# Reshaping an antibody interface against a GAF domain protein

The starting design was an antibody Fv set against an acidic stretch of strands and loops on a GAF domain-containing protein from Actinomycetota. Every structure and outcome here was computed, and no affinity was measured. Residues are numbered sequentially along each chain.

Target: MSSNSGALEAVDRILNRGGDADEVLRQVVAVLYDRVAGCSWVGISFVEGGELVLGPERGEQTARPTTIPISYDSRVVAELGVVAAGLDEESRAFLQRVALLISPHCLVGWDTRGEAWSP

Starting design: VH: QVQLQQSGPELVRPGVSVKISCKGSGYDHTLPNMHWVKQSHAKSLEWIGVFRLLRGRTNYNQKFKGRATMTVDKSSSTAYMELARLTSEDSAIYYCARVDQDQIFVGALAYWGQGTSVTVSS VL: DIVLTQSPASLAVSLGQRATISCRASESLEYRDNDLLNWFQQKPGQPPKLLISASSKLESGVPARFIGSGSGTDFSLNIHPVEEDDTAMYFCQQSLYGKYTFGGGTKLEIK

The two are predicted to dock like this:
Amino acid sequence: MSSNSGALEAVDRILNRGGDADEVLRQVVAVLYDRVAGCSWVGISFVEGGELVLGPERGEQTARPTTIPISYDSRVVAELGVVAAGLDEESRAFLQRVALLISPHCLVGWDTRGEAWSP
Amino acid sequence: QVQLQQSGPELVRPGVSVKISCKGSGYDHTLPNMHWVKQSHAKSLEWIGVFRLLRGRTNYNQKFKGRATMTVDKSSSTAYMELARLTSEDSAIYYCARVDQDQIFVGALAYWGQGTSVTVSS
Amino acid sequence: DIVLTQSPASLAVSLGQRATISCRASESLEYRDNDLLNWFQQKPGQPPKLLISASSKLESGVPARFIGSGSGTDFSLNIHPVEEDDTAMYFCQQSLYGKYTFGGGTKLEIK
């Protein structure tokens, strides 16, 4: 199954094209929703003032998602959630790779130049 | 300590809008997220949404999307929620609320305004 | 959306006795090592007041006679001994996935 490789290339293309961080992340979520086998829901939640707040999502969240932390500069800034039947270790590793690639876009809607907010 | 002071009661006609204010005090460096909650006469509580100050975005309960608008004036530490095209179903008490920043990822609404009564009369 | 079903809708309890309020979630509220279920008290004319966070964590300034318990989908608030000041509405609230919902409320009266 090469869908993960193709999905990673699609994510990379979205990131290279750039643009508004919200729109970039919506496109990434859409790619993951379309390409991850058995996927019924994908979402990204942001860490905001100690609160986890849902941002872009696709699908219907009918079960507890598998969650992958999105870290920037050793701080968790967001969380990638996926509901998919039979999510194996290879798919988890792929999602961890995606989380790394999108981490700068999860900081805020303003340009923090990658610096995580802290109190 | 966090205190949230809301604007006073509103009596309005159907079809108009109402804009409710929520002024924060007693906190220091951040005004991160402000939640808004509706309490109907049946005492049921409904989450309207959250204004996400750090992202400059608003997450709405789908039921209120397109009718509710949330904004913040940072210089006055005041949040606003405007609800448009009011009907009698919108007669309720509206609260602003915040989570406690020290309760990481719990999402417990620890701080509440006193509530703003909105009455929509025909 | 996650539905929270409270029971009973109302109860009357004699002073000094035990009140038990139930909240059932339509799906598990577990997130990492916590259950994201919170309990509120609301007295007439006042906003809700947070009593218990994360199923069982007692909030500062709240009397120890309020005890939250439960996990997954089934949660309870116990009040023992019930005091006259406990006449109020009680709500459960969940925050899982950043989409907030509340239980329908339970009215507690002291006989």

Heavy-chain R52 and R55 formed salt bridges with target E48, while heavy-chain N33 and H35 hydrogen-bonded to target E51. Heavy-chain F105 rested against target V47 and L52. Light-chain Y31 and R32 converged on target E79, and light-chain Y97 lay against target Q61 and P65.

## The light-chain loops

Round 1 combined light-chain G98A+Y100F, and the variant was predicted to bind less favorably than its parent, the best design so far. The original residues had only grazed target L52 and E51, respectively. The variant had no reliable pose, so the contacts left the loss unexplained.

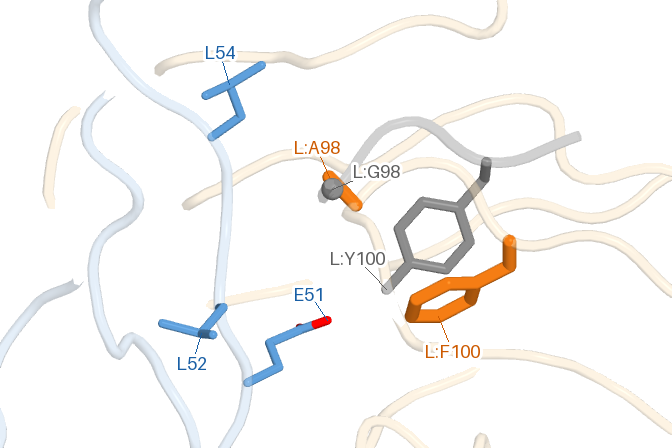
Light-chain G98A+Y100F near target E51, L52 and L54, with old side chains gray, new ones orange and target residues blue. Only one of the repeated predictions is pictured each time, with dashes for its possible hydrogen bonds; a bond that most other predictions lack is treated as absent in the text.

In round 2, light-chain Y97E decreased predicted affinity. No dependable pose emerged, but a charged glutamate was probably a poor substitute for a ring lying against target Q61 and P65.

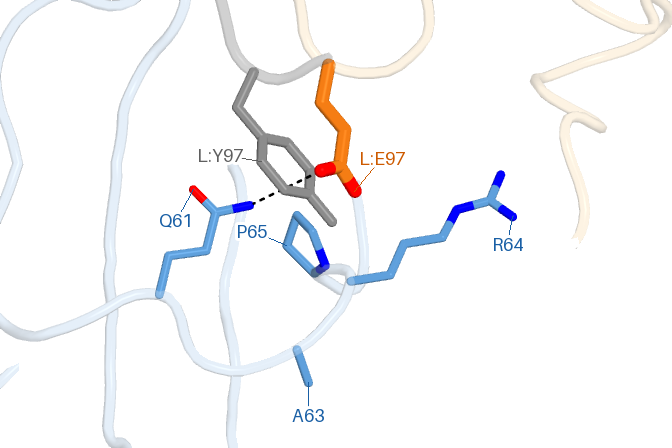
Light-chain Y97E beside target Q61, R64 and P65.

Computed affinity after light-chain Y31I+R32Y, in round 3, stood below the parent's. The pair removed both the hydroxyl and the positive charge that had engaged target E79. Either loss could have mattered, and the new pose was uncertain.

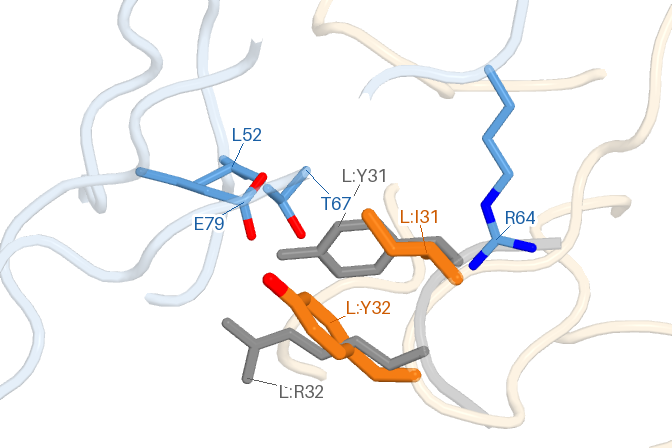
Light-chain Y31I+R32Y, laid onto the parent's pose, near target L52, T67 and E79.

## The heavy chain around target E48 and G50

I'd call round 4's heavy-chain R55K a predicted loser for binding. Besides pairing with target E48, the arginine had touched target F46 and V108 and hydrogen-bonded to the backbone of target C106. Lysine, which could not be placed reliably, kept the charge but perhaps lacked the reach and branched tip for all those jobs.

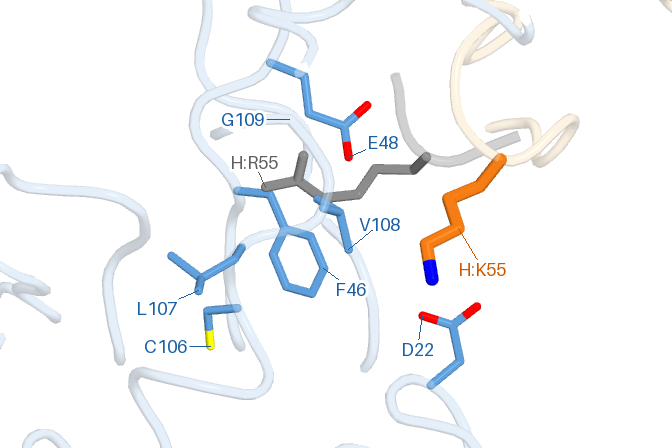
Heavy-chain R55K among target F46, E48, C106 and V108.

Round 5's heavy-chain R52H+I104V variant was predicted to bind less favorably than the parent. Its pose was unresolved, but a shorter, mostly neutral histidine seemed unlikely to preserve the salt bridge to target E48.

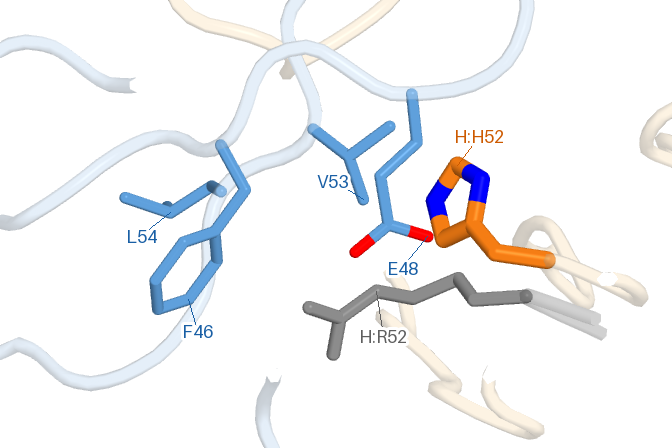
Heavy-chain R52H near target F46, E48 and V53.

In round 6, heavy-chain I104V alone increased predicted affinity and became part of the parent. Isoleucine had only brushed target G50, whereas the smaller valine settled against it, apparently a better fit to that loop. This also pointed to R52H as the liability in round 5.

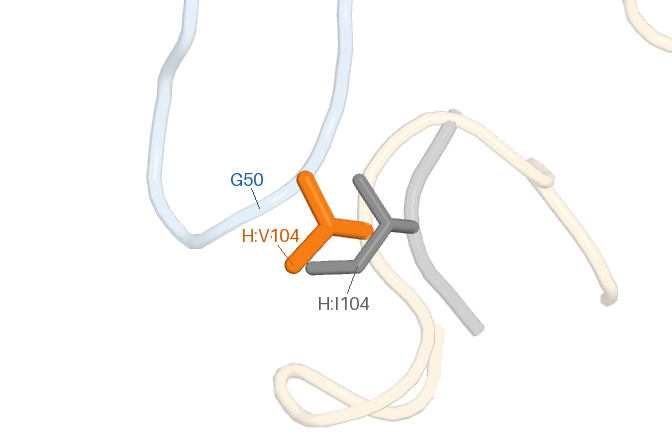
Heavy-chain I104V beside target G50.

Modelled affinity after heavy-chain V104I+F105G, in round 7, fell below the parent's. Glycine kept the backbone hydrogen bond to target G50, and isoleucine took over the ring's contacts with target V47 and L52. However, the pose shifted and heavy-chain R52 lost target E48, pairing with target E51 instead. Because the pair also undid the previous gain, the glycine's own cost was unclear.

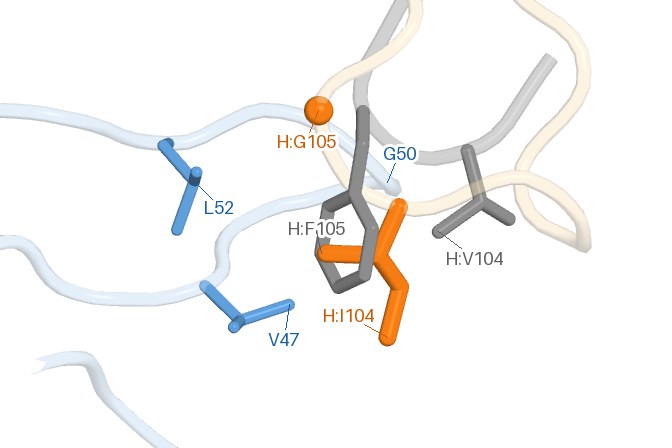
Heavy-chain V104I+F105G near target V47, G50 and L52.

## The light chain around target R64 and E79

Round 8's light-chain Y97Q was a loser for predicted binding. Glutamine stayed against target P65 and hydrogen-bonded to target Q61 in a shifted pose. In this parent, the new bond apparently did not repay the loss of the ring.

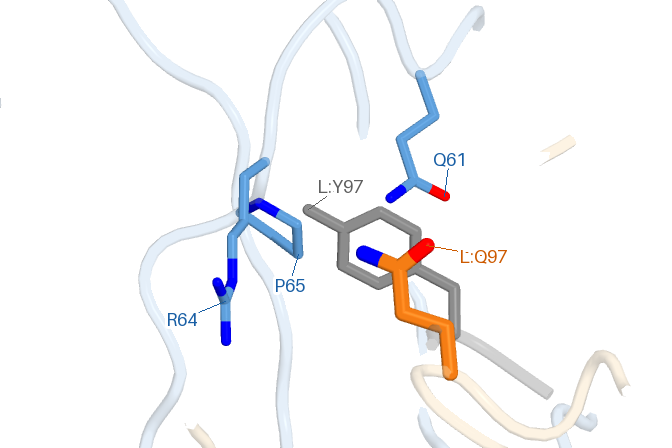
Light-chain Y97Q beside target Q61, R64 and P65.

In round 9, the light-chain R32Y variant was predicted to bind less favorably than the parent. No trustworthy pose was found, but giving up the salt bridge to target E79 was a plausible cost.

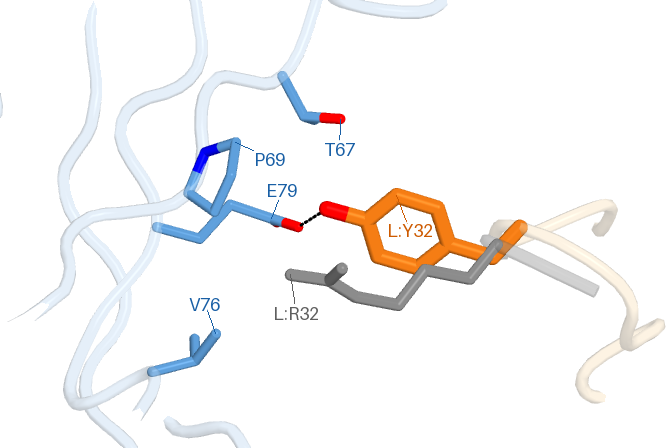
Light-chain R32Y near target T67, P69 and E79.

In round 10, heavy-chain H29S + light-chain Y31H left predicted affinity about unchanged and was not kept. Serine gave up a glancing contact with target W117. The new histidine lost tyrosine's contact with target L52 but preserved the hydrogen bond to target E79, perhaps the more useful interaction.

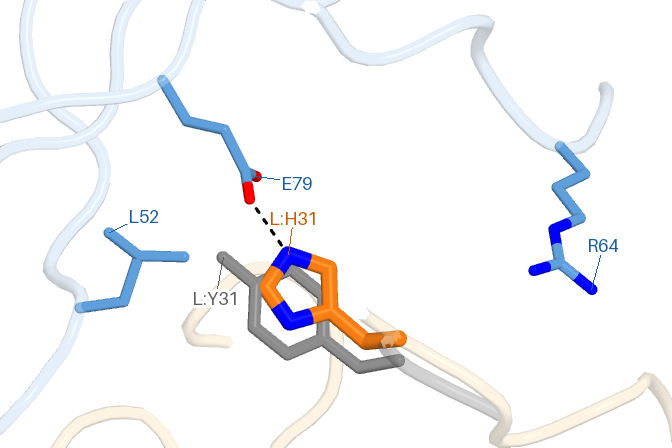
Light-chain Y31H among target L52, R64 and E79.

Computed affinity after light-chain E30R, in round 11, stood far below the parent's. The glutamate had hydrogen-bonded to target R64 through its backbone, so that contact alone did not explain the drop. Repulsion between the arginines was possible in this parent, though there was no firm pose to check.

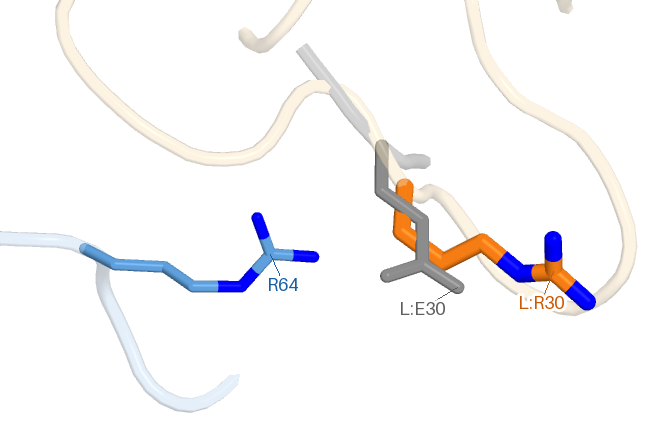
Light-chain E30R beside target R64.

I'd call round 12's light-chain Y97R a predicted loser by a wide margin. The complex could not be modelled with confidence. Arginine removed the ring lying on target Q61 and P65 and may have brought an unwelcome charge near target R64.

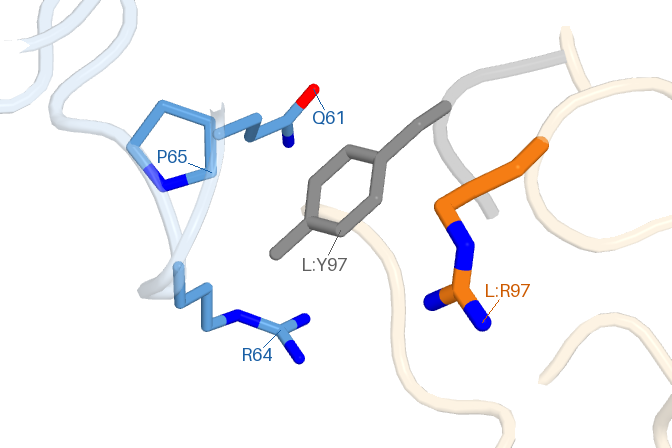
Light-chain Y97R near target Q61, R64 and P65.

## Both chains across the target's strands and loops

Round 13 paired heavy-chain R52Y + light-chain Y31H, and the variant was predicted to bind more favorably and became the parent. Tyrosine kept the contact with target V53 but gave up the salt bridge to target E48, while histidine held target E79. The pose shifted, bringing heavy-chain L54 against target E48 and letting heavy-chain R57 hydrogen-bond to the backbone of target L54. Round 10 hinted that R52Y drove the gain, but neither mutation was tested alone.

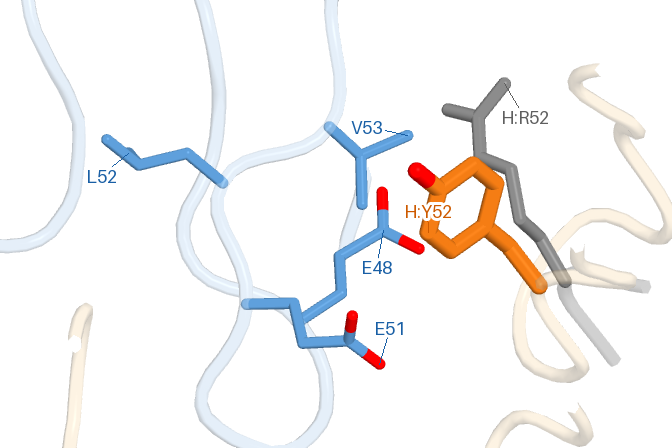
Heavy-chain R52Y near target E48, E51 and V53, with the old binder laid onto the new pose.

In round 14, heavy-chain Q101A + light-chain E30R made little difference to predicted affinity, and the parent stayed. Alanine still touched target G49, and arginine kept the backbone hydrogen bond to target R64. The contrast with round 11 suggested that the cost of E30R depended on the pose or on the accompanying mutations.

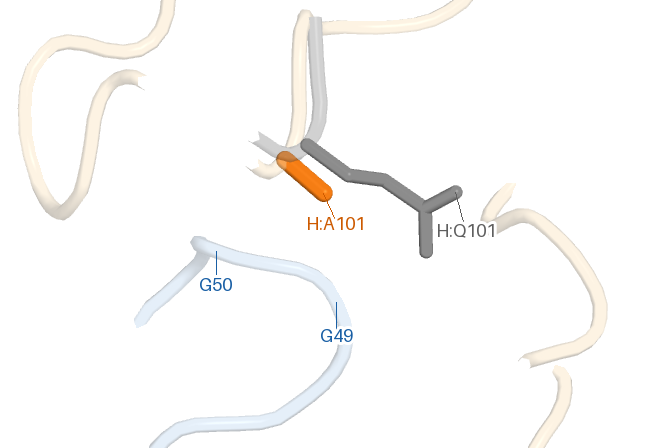
Heavy-chain Q101A beside target G49 and G50.

Modelled affinity after heavy-chain F105L + light-chain R32Y, in round 15, rose above the parent's, and both were kept. As the pose moved, leucine retained target V47, L52 and the backbone bond to G50, trading target V76 for E51. Tyrosine spread across target T67, P69 and E79 and hydrogen-bonded to that glutamate. Unlike in round 9, the outgoing arginine had only touched target P69, so there was no salt bridge to lose. That may explain the different result, though the credit could not be divided.

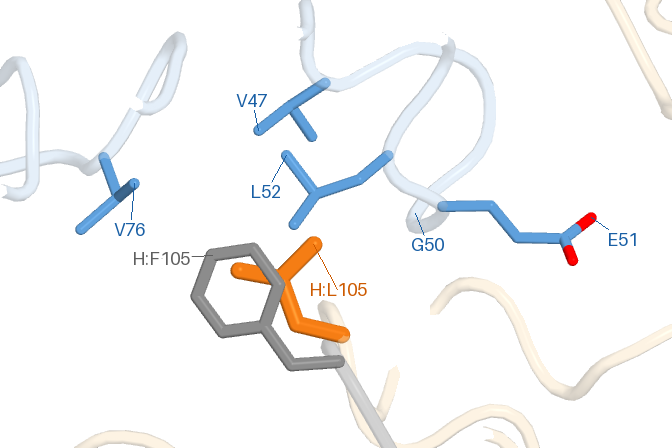
Heavy-chain F105L among target V47, G50, E51, L52 and V76.

Round 16 repeated light-chain Y97Q, which I'd now call a predicted winner, and it was carried forward. Tyrosine had leaned on target R64 and P65 and hydrogen-bonded to the former, whereas glutamine only skimmed this loop. Its own contacts did not explain the gain. The smaller residue may have allowed the shift that brought light-chain L96 against target R64.

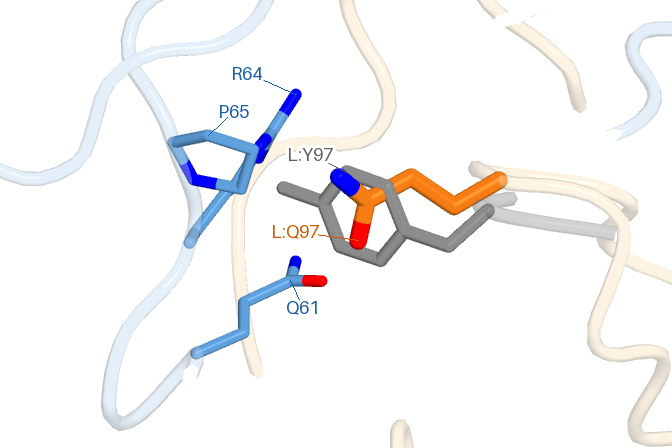
Light-chain Y97Q with target Q61, R64 and P65.

In round 17, the heavy-chain N33W + light-chain Y32D variant was predicted to bind far less favorably and was dropped. There was no credible pose, and either mutation could have been responsible. Bulky tryptophan replaced a small residue hydrogen-bonded to target E51 and the backbone of target E48, while aspartate put a negative charge where tyrosine had met target E79.

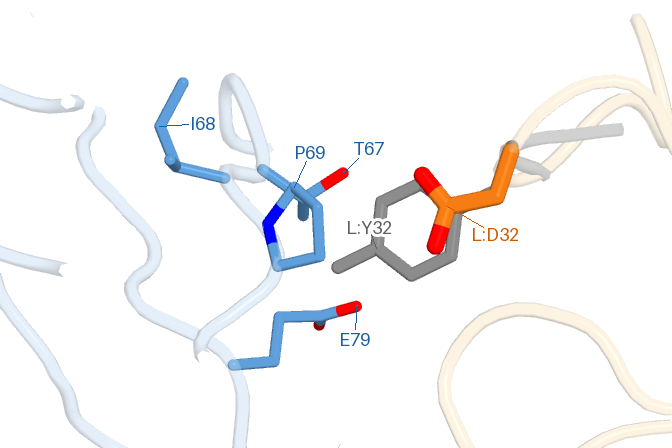
Light-chain Y32D, laid onto the parent's pose, near target T67, P69 and E79.

## The whole interface

The best design came from round 16 and carried heavy-chain R52Y+I104V+F105L and light-chain Y31H+R32Y+Y97Q. Its interface was modelled with confidence, and its predicted binding was far better than the starting design's.

Final design: VH: QVQLQQSGPELVRPGVSVKISCKGSGYDHTLPNMHWVKQSHAKSLEWIGVFYLLRGRTNYNQKFKGRATMTVDKSSSTAYMELARLTSEDSAIYYCARVDQDQVLVGALAYWGQGTSVTVSS VL: DIVLTQSPASLAVSLGQRATISCRASESLEHYDNDLLNWFQQKPGQPPKLLISASSKLESGVPARFIGSGSGTDFSLNIHPVEEDDTAMYFCQQSLQGKYTFGGGTKLEIK

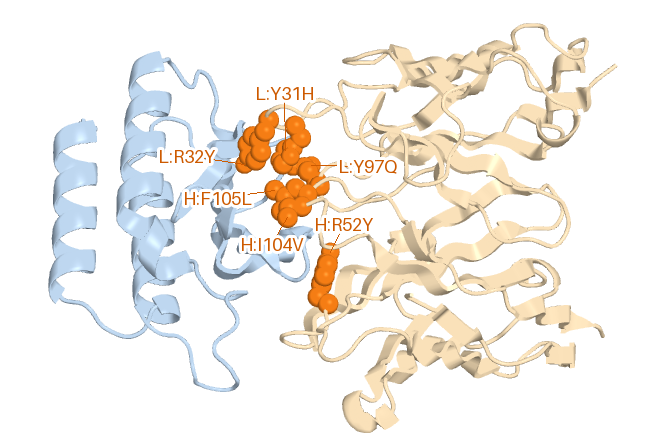
The final complex, with the target pale blue, the binder pale orange and side chains that differ from the start as orange spheres.

The predictions favored hydrogen-bond donors around the target's glutamates. Heavy-chain N33 and H35 and light-chain Y100 served target E51, light-chain H31 and Y32 served target E79, and heavy-chain R55 supplied a salt bridge to target E48. Close packing completed the site, with tyrosine at heavy-chain 52 over target V53 and modest aliphatic residues at heavy-chain 104 and 105 near target G50 to L52. Target R64 was met by the backbone of light-chain S28 and E30 and by light-chain L96.

The predictions disfavored lysine at heavy-chain 55, histidine at heavy-chain 52 and either charge at light-chain 97, as well as bulk at heavy-chain 33 combined with an acid at light-chain 32. Other preferences depended on context. Light-chain R32Y and Y97Q each lost in an earlier parent yet appeared in the best design, so a rejected mutation could be worth retesting once the pose had moved.